The target is a glutaredoxin-like protein from the Candida/Lodderomyces clade: MSLIRQFSRHLYASSCVRGPAAFSLTFFTKDNCKLCSDAKMVLEKSLKSPTLKNANFIIKNVDIQALENREWFDKYCYDVPVLHIEKPGAKLKKFMHYLHEDDIIRELRSEQ

The starting binder is a 74-residue minibinder: GLRFKDKNYELYLDENDLLIFYDYEDDYEYIMRRTEEQLDSAYKFMMRQIKKKDKKEFKKFIKKLFKKIRKLLQ

This is the structural model for those sequences.
Amino acid sequence: MSLIRQFSRHLYASSCVRGPAAFSLTFFTKDNCKLCSDAKMVLEKSLKSPTLKNANFIIKNVDIQALENREWFDKYCYDVPVLHIEKPGAKLKKFMHYLHEDDIIRELRSEQ
Amino acid sequence: GLRFKDKNYELYLDENDLLIFYDYEDDYEYIMRRTEEQLDSAYKFMMRQIKKKDKKEFKKFIKKLFKKIRKLLQ
């Protein structure tokens, strides 16, 4: 049974936007994690790139140490930071541990 | 290019020199750079994902692939 799908319910956003389907980005993190804080800065800078200015992204931050996120803790406690990129009709893409602006931007410009 | 593929997993270098681990059961791609830090972290993650009976062959391939990658990093 995939409890991750249950916790992924809080990844949804209101679909009031009239336009192309949104990409969903989920950033898994914890406190007192240098790699996590570095990766968050990389992600935030990537999302501000002019090459992505018309993109529709849903962004979610998941603190794996929060009590409601126990299943995510079990999955990623050794691996944070983790970035999920979900696109309609495409395979789930994951970046882990060390994130890079160019890689994230390339992925977000791709529909696959 | 050097590629490992079985019914459950695939590991290869793509056209952008990124290392791609694909898990057919959970249907995701783990996308990695070929840096020393990333390779060490990636190895630990992948060994946790691979089923016990598949680990010997996968581990042999990873050692071969990582040796080749580290040579290119020089």

The site centers on the target strand running from Lys93 to Met96, flanked by Tyr78, Asp79, Lys91, Leu92, His97, Tyr98 and His100 in loops and by a helix bearing Asp103 and Arg106. The binder pairs its fourth strand with this stretch and lays its first helix nearby. All structures and binding changes here are computed predictions, not observations. Each variant is compared with the parent sequence, meaning the best design up to that point, and every swap is in the binder.

Problem. Binder Tyr24 sits in a loop and has no steady target contact. How does Y24K look for binding?

Solution. Promising: predicted binding improves, and this variant becomes the parent sequence. Lys24 makes no steady contact either, although binder Leu18 now rests against target Asp103. The effect may be indirect, as the contacts at position 24 do not explain it.

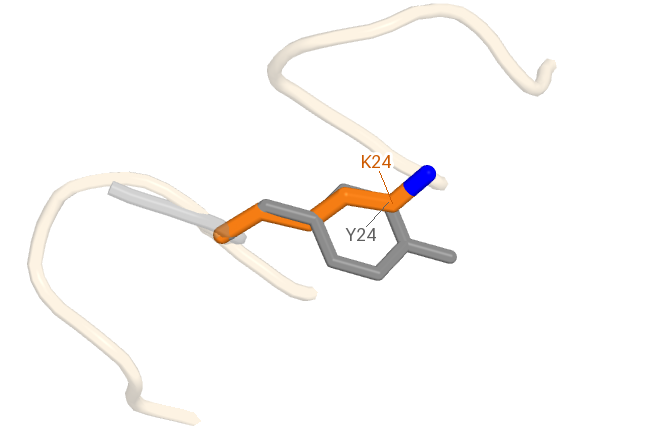
Y24K, with the old side chain gray and the new one orange; target residues, blue in these close-ups, are too distant to appear. Only one of the repeated predictions is pictured each time, with dashes for its possible hydrogen bonds; the text goes by what most predictions agree on, which may be fewer bonds.

Problem. Binder Glu29, in the fourth strand, lies against target Lys91 and Lys93 and forms backbone hydrogen bonds with Leu92 and Lys94. Does E29R disrupt the association?

Solution. Yes, predicted association is severely disrupted, and no reliable pose emerges. Putting a positive charge in place of a negative one beside two lysines probably turns attraction into repulsion.

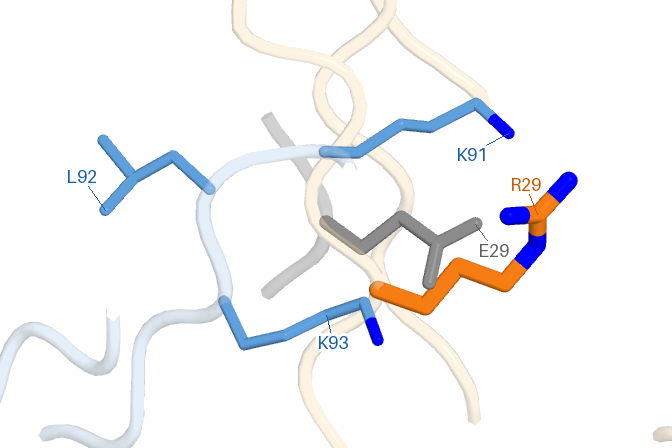
E29R overlaid on the parent's pose, near target Lys91, Leu92 and Lys93.

Problem. Binder Tyr30 contacts target Met96 and hydrogen-bonds to His97, while Arg33 meets His100 and forms a salt bridge with Asp103. On the binder's first helix, Glu37 touches target Tyr98 and Ser41 touches His97. Tell me if Y30K/R33M/E37Q/S41N compromises binding.

Solution. Yes, predicted binding is badly compromised, and the binder's placement is uncertain. Losing both an aromatic ring and a salt bridge could account for this, but no single swap can be blamed.

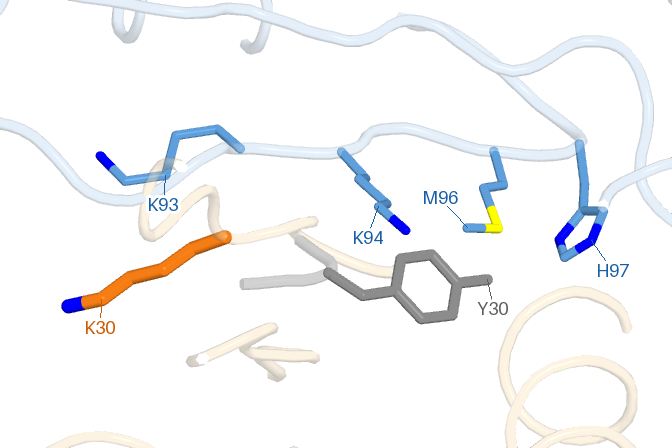
Y30K overlaid on the parent's pose, near target Lys94, Met96 and His97.

Problem. Binder Glu29 has target Lys91 and Lys93 alongside its side chain. How does E29K look for binding?

Solution. Poor; predicted binding deteriorates sharply, with no dependable pose. Lysine behaves as arginine does, supporting the inference that this positive patch favors an acidic partner.

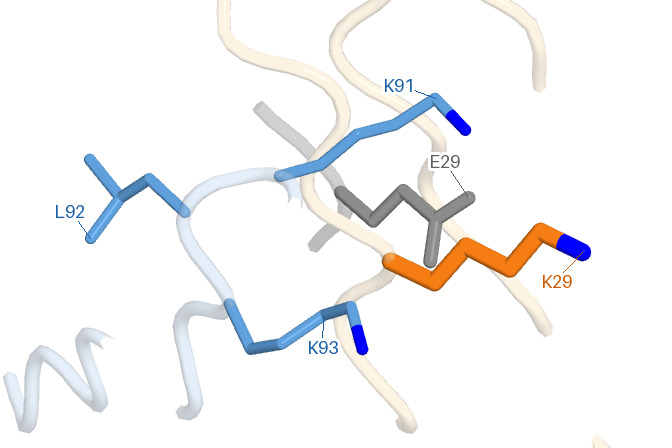
E29K overlaid on the parent's pose, beside target Lys91, Leu92 and Lys93.

Problem. Two places along from Glu29 and its lysine neighbors, binder Ile31 rests on target Lys93 and Phe95 and bonds to Lys94 through the backbone. Binder Glu37 touches target Tyr98, and binder Arg48 meets Tyr78 and pairs with Asp79. Does E29Q/I31L/E37T/R48V disrupt the association?

Solution. Yes, the model predicts a major disruption and cannot settle on a pose. Neutralizing Glu29 and Arg48 plausibly removes two attractions at once, though the shared outcome says little about each swap.

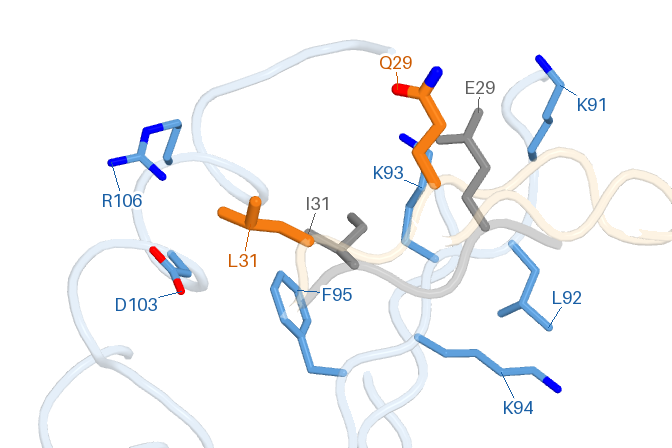
I31L and E29Q overlaid on the parent's pose, near target Lys91, Lys93 and Phe95.

Problem. Binder Tyr28 lies on target Leu92 and Lys94, and Arg33 pairs with Asp103. Binder Gln38 hydrogen-bonds to target His97 and the Met96 backbone, while Phe45 covers Asp79 and Met96. Tell me if Y28E/R33Q/Q38R/F45Q compromises binding.

Solution. Yes, computed binding is heavily compromised, leaving no trustworthy arrangement. Two rings give way to polar side chains and the Asp103 partner loses its charge, any of which may contribute.

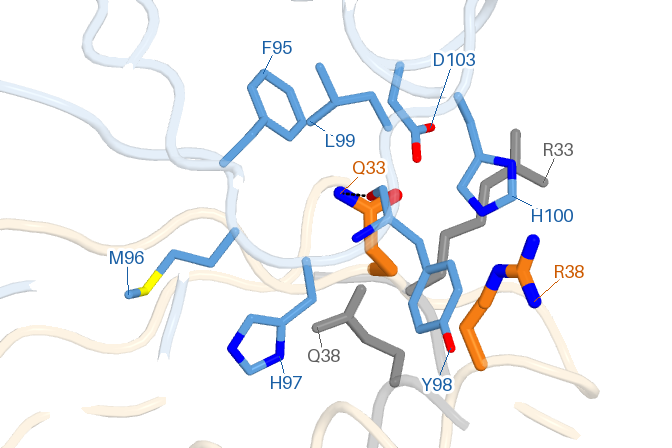
R33Q and Q38R near target Met96, His97, His100 and Asp103.

Problem. Binder Leu18, in the third strand, touches target Asp103, as does Arg33. Binder Glu29 faces target Lys91 and Lys93, and Tyr30 meets Met96 and His97. How does L18E/E29R/Y30N/R33K look for binding?

Solution. Poor; predicted binding falls steeply, and the pose is unresolved. E29R does this by itself, so the other swaps cannot be judged beyond their failure to rescue it.

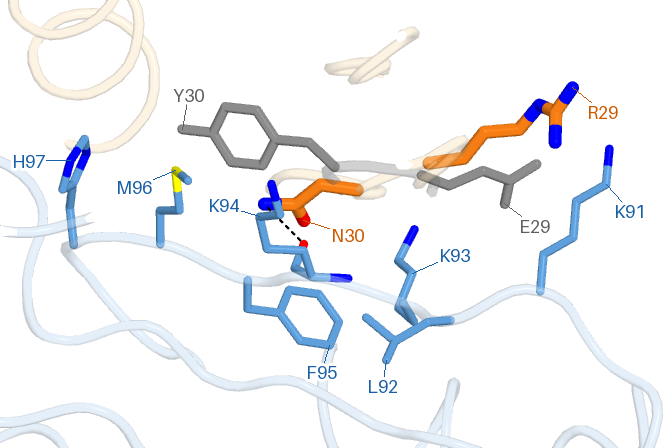
E29R and Y30N along the target stretch from Lys91 to His97.

Problem. Binder Tyr22 rests on target Lys91 and Tyr28 on Leu92 and Lys94. Binder Asp26, in a loop, has no steady contact, and Gln38 bonds to target Met96 and His97. Does Y22R/D26E/Y28W/Q38S disrupt the association?

Solution. Yes, predicted association is greatly weakened. Trp28 keeps the old tyrosine's contacts, but Arg22 brings a positive charge close to target Lys91. Glu26 only grazes target Lys75, and Ser38 brushes Tyr98 without the former hydrogen bonds. Repulsion at Lys91 is a plausible cause, though it is not isolated.

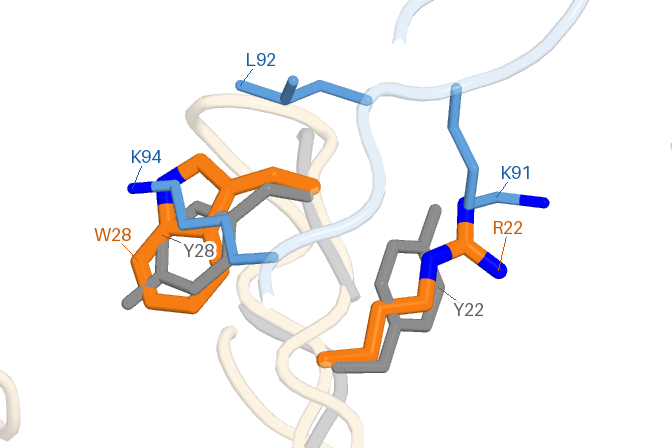
Y28W and Y22R beside target Lys91, Leu92 and Lys94.

Problem. Binder Asp27, in the fourth strand, lightly touches target Lys91 and Leu92. Tell me if D27Y compromises binding.

Solution. Yes, predicted binding is severely compromised, and the binder finds no clear placement. Such light contact hardly explains the loss. The aspartate may supply useful negative charge near Lys91, or the larger ring may fit poorly.

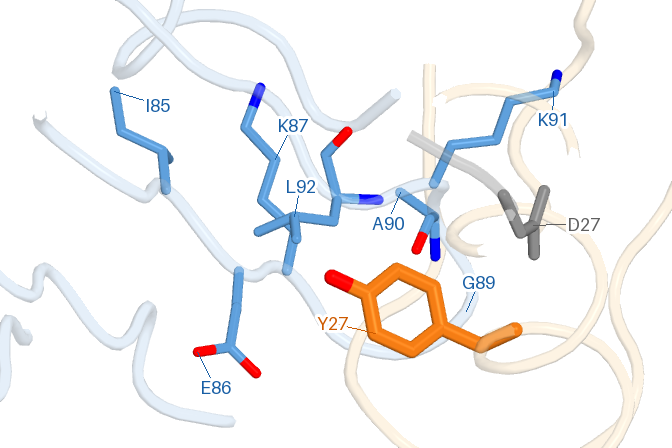
D27Y overlaid on the parent's pose, near target Ala90, Lys91 and Leu92.

Problem. Binder Phe4, in the first strand, has no steady target contact. On the first helix, Glu37 touches target Tyr98, Gln38 bonds to Met96 and His97, and Ser41 rests on His97. How does F4Y/E37K/Q38G/S41G look for binding?

Solution. Promising: predicted binding improves, and all four swaps join Y24K in the parent sequence. Tyr4 still has no steady contact, Lys37 lies on target Tyr98, and Gly38 and Gly41 just brush Tyr98 and His97, respectively. The hydrogen bonds from position 38 disappear, as does the one between binder Tyr30 and target His97, and binder Arg33 now sits near the like-charged target Arg106. These contacts do not explain the gain. The glycines may let the helix settle more comfortably, but no swap can take individual credit.

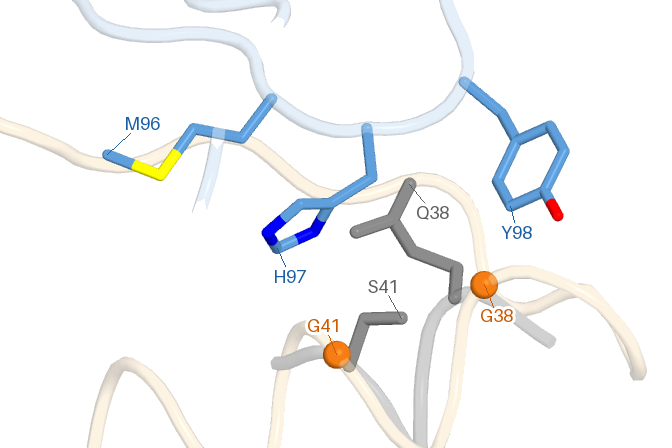
Q38G and S41G opposite target Met96, His97 and Tyr98.

Problem. Binder Phe45 reaches from the first helix to target Asp79 and Met96. Does F45V disrupt the association?

Solution. Yes, predicted association is strongly disrupted, without a credible pose. Valine is also hydrophobic, but is probably too short to cover the surface that the ring does.

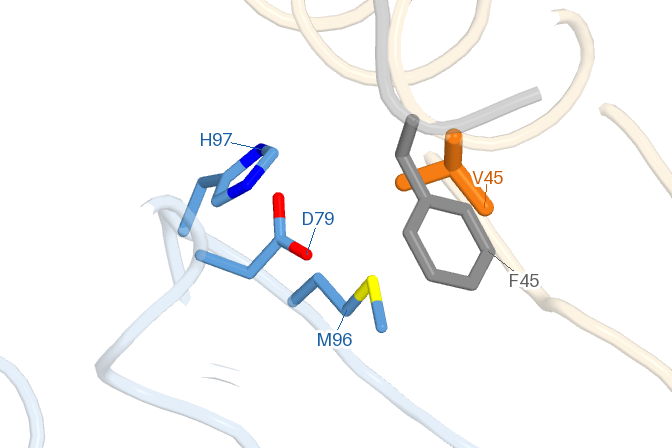
F45V near target Asp79, Met96 and His97.

Problem. Binder Lys37 lies against target Tyr98. Tell me if K37L compromises binding.

Solution. Yes, modelled binding is greatly compromised. Leu37 still contacts Tyr98, and binder Arg33 is no longer close to target Arg106, so the contacts give no clear reason. Since both glutamate and lysine serve here, the position may prefer a flexible, polar side chain.

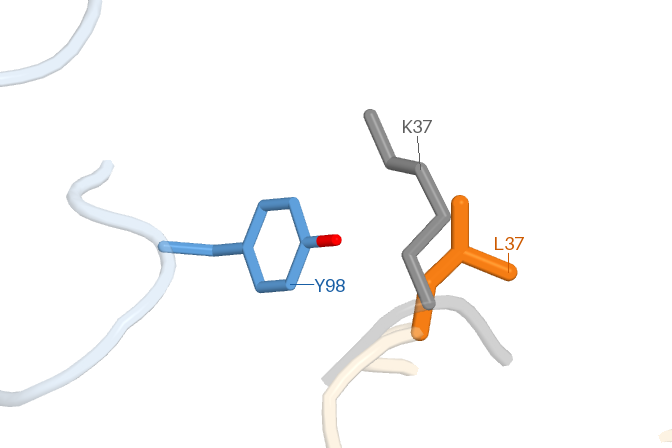
K37L beside target Tyr98.

Problem. Binder Leu18 and Arg33 both meet target Asp103, Glu29 lies by Lys91 and Lys93, and Gly38 grazes Tyr98. How does L18F/E29A/R33M/G38H look for binding?

Solution. Poor; predicted binding deteriorates greatly, and the placement is in doubt. The variant gives up both the acid beside the lysines and the salt bridge to Asp103, likely costs that cannot be separated from the added bulk at 18 and 38.

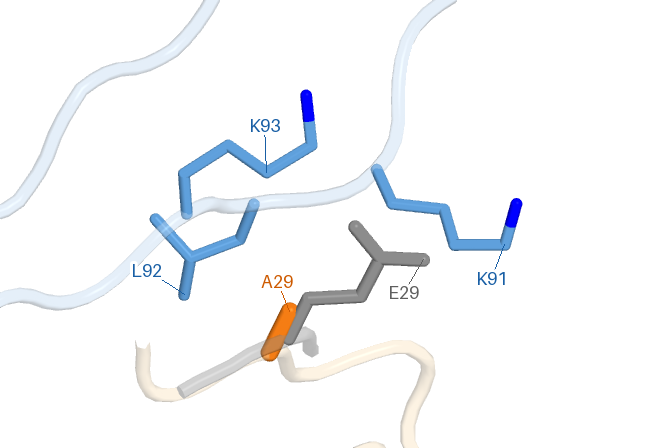
E29A overlaid on the parent's pose, near target Lys91, Leu92 and Lys93.

Problem. Binder Ala42, on the first helix, makes only glancing contact with target His97. Does A42L disrupt the association?

Solution. Yes, a large disruption is predicted. Leu42 has no steady target contact, and binder Arg33 again loses its proximity to target Arg106. The larger side chain may disturb how the helix sits, although the contacts do not establish this.

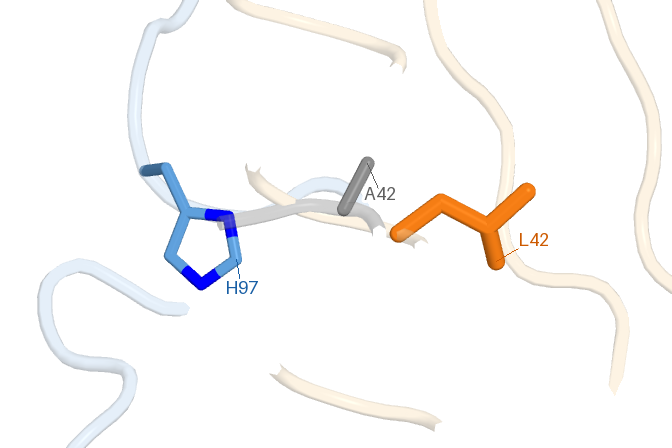
A42L near target His97.

Problem. Binder Asn16, in a loop, touches target Arg106. Binder Glu29 meets the target from Lys91 to Lys94, Tyr30 rests on Met96, and Gly41 brushes His97. Tell me if N16E/E29Y/Y30S/G41L compromises binding.

Solution. Yes, predicted binding is badly compromised, and the binder moves to a different pose. Tyr29 contacts target Ile59 and bonds to its backbone, Ser30 meets Ile58, Leu41 touches Ala21 and Asn56, and Glu16 grazes Pro50. The swaps together probably spoil the fit to the original site, and the new contacts do not appear to compensate.

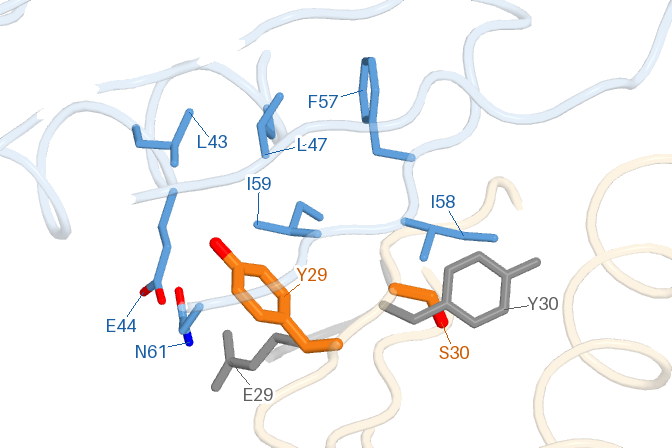
E29Y and Y30S with the parent overlaid, near target Phe57, Ile58 and Ile59.

Problem. Binder Leu18 touches target Asp103, Tyr28 lies on Leu92 and Lys94, Ile31 on Lys93 and Phe95, and Phe45 on Asp79 and Met96. How does L18V/Y28R/I31F/F45V look for binding?

Solution. Poor; predicted binding drops sharply, and the binder again relocates. Phe31 nestles among target Glu44, Leu47, Lys48, Phe57 and Ile59, with a backbone bond to Phe57. Val18 touches target Lys48, Val45 meets Ala22 and Ile58, and Arg28 sits against the like-charged Lys60. F45V is very costly alone and may be enough to explain the loss.

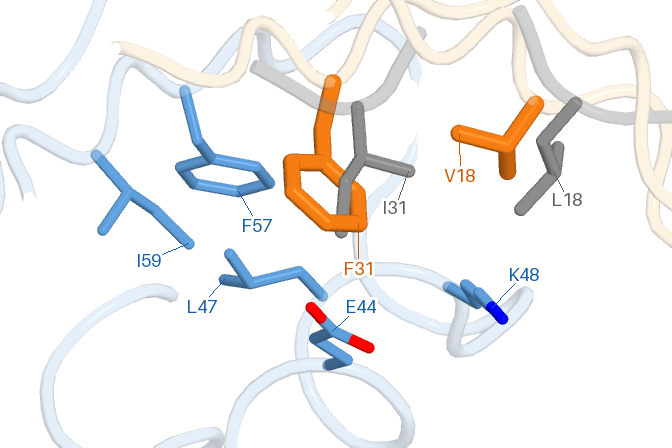
I31F and L18V with the parent overlaid, near target Leu47, Lys48, Phe57 and Ile59.

Problem. The ring of binder Phe45 covers target Asp79 and Met96. Does F45Y disrupt the association?

Solution. Yes, predicted association is weakened, though less than with valine. Tyr45 keeps both contacts and adds a hydrogen bond to target Lys94, while binder Arg33 is no longer near target Arg106. Retaining the ring probably limits the damage, but the hydroxyl may cost more in lost hydration or fit than its bond repays.

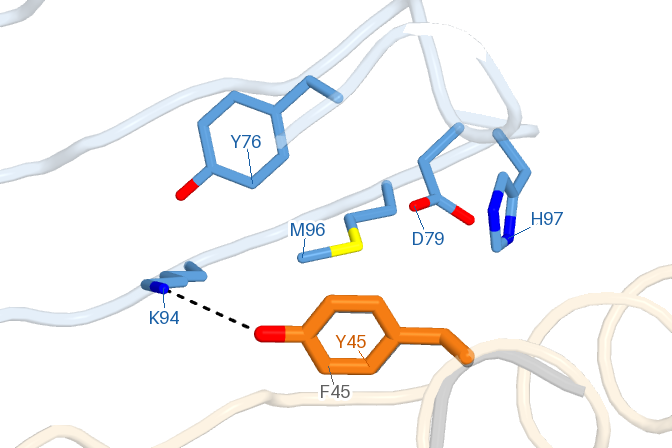
F45Y among target Asp79, Lys94 and Met96.

Problem. Binder Asn16 touches target Arg106, Tyr28 rests on Leu92 and Lys94, Arg33 meets His100 and pairs with Asp103, and Gly41 brushes His97. Tell me if N16E/Y28D/R33Y/G41N compromises binding.

Solution. Yes, computed binding is heavily compromised. Glu16 and Asp28 form salt bridges with target Arg106 and Lys94, respectively, and Asn41 touches His97 and hydrogen-bonds to Tyr98. Binder Tyr30 gains contact and a hydrogen bond with target Lys94, and Ile31 a backbone bond with Met96. However, Tyr33 keeps only target His100, position 28 loses Leu92, Glu29 loses Lys91, and Lys37 loses Tyr98. These losses may outweigh the new polar bonds, which must compete with water.

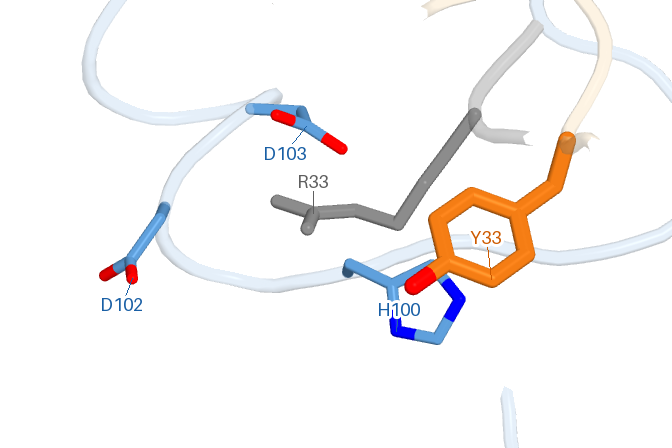
R33Y near target His100, Asp102 and Asp103.

Problem. Binder Glu29 lies against target Lys91 and Lys93 while its backbone pairs with the target's. How does E29L look for binding?

Solution. Poor; predicted binding deteriorates severely, with no reliable pose. Leucine carries no positive charge, so repulsion cannot be the whole story at this position. The glutamate itself, probably through its negative charge, appears to help.

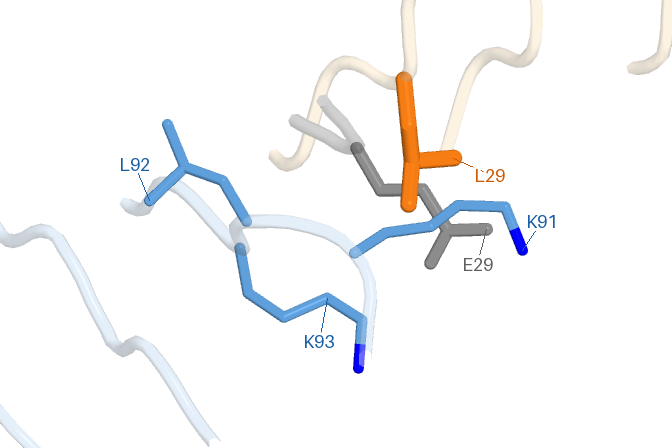
E29L overlaid on the parent's pose, beside target Lys91, Leu92 and Lys93.

The best design overall carries F4Y/Y24K/E37K/Q38G/S41G: GLRYKDKNYELYLDENDLLIFYDKEDDYEYIMRRTEKGLDGAYKFMMRQIKKKDKKEFKKFIKKLFKKIRKLLQ

Its predicted binding is far better than that of the starting binder, and its interface is modelled with confidence.

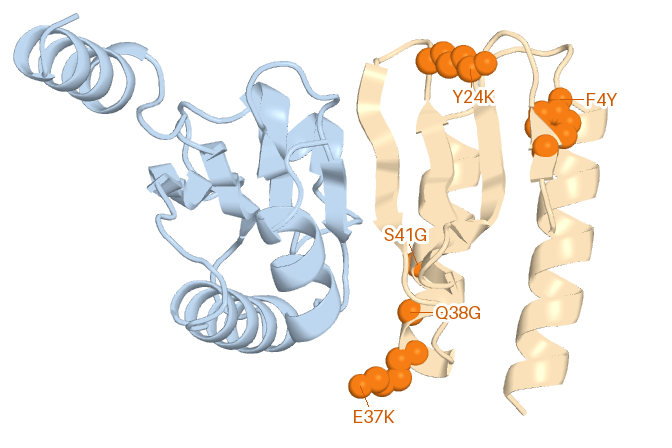
The final complex, with the target pale blue, the binder pale orange and the side chains that differ from the start as orange spheres.

For this target, the predictions favor a binder strand whose backbone pairs with target Leu92 and Lys94 through positions 29 and 31. They favor glutamate at 29, facing target Lys91 and Lys93, where arginine, lysine and leucine each fare very poorly. Aspartate is likewise preferred to tyrosine at 27. Around this pairing, binder Tyr22, Tyr28, Tyr30 and Ile31 supply aromatic and hydrophobic cover for the target stretch from Lys91 to Met96, and binder Arg33 forms a salt bridge with target Asp103, with Leu18 and Asn16 resting on the same target helix. These residues change only in combinations, so their individual worth is less certain.

On the binder's helix, the predictions favor phenylalanine at 45 against target Asp79 and Met96, lysine over leucine at 37 against Tyr98, and alanine over leucine at 42. The best design also keeps Arg48 paired with target Asp79 and has glycines at 38 and 41, opposite Tyr98 and His97. The predictions argue against positive charge beside target Lys91 and Lys93, a smaller or more polar residue at 45, and giving up established contacts simply to add hydrogen bonds or salt bridges.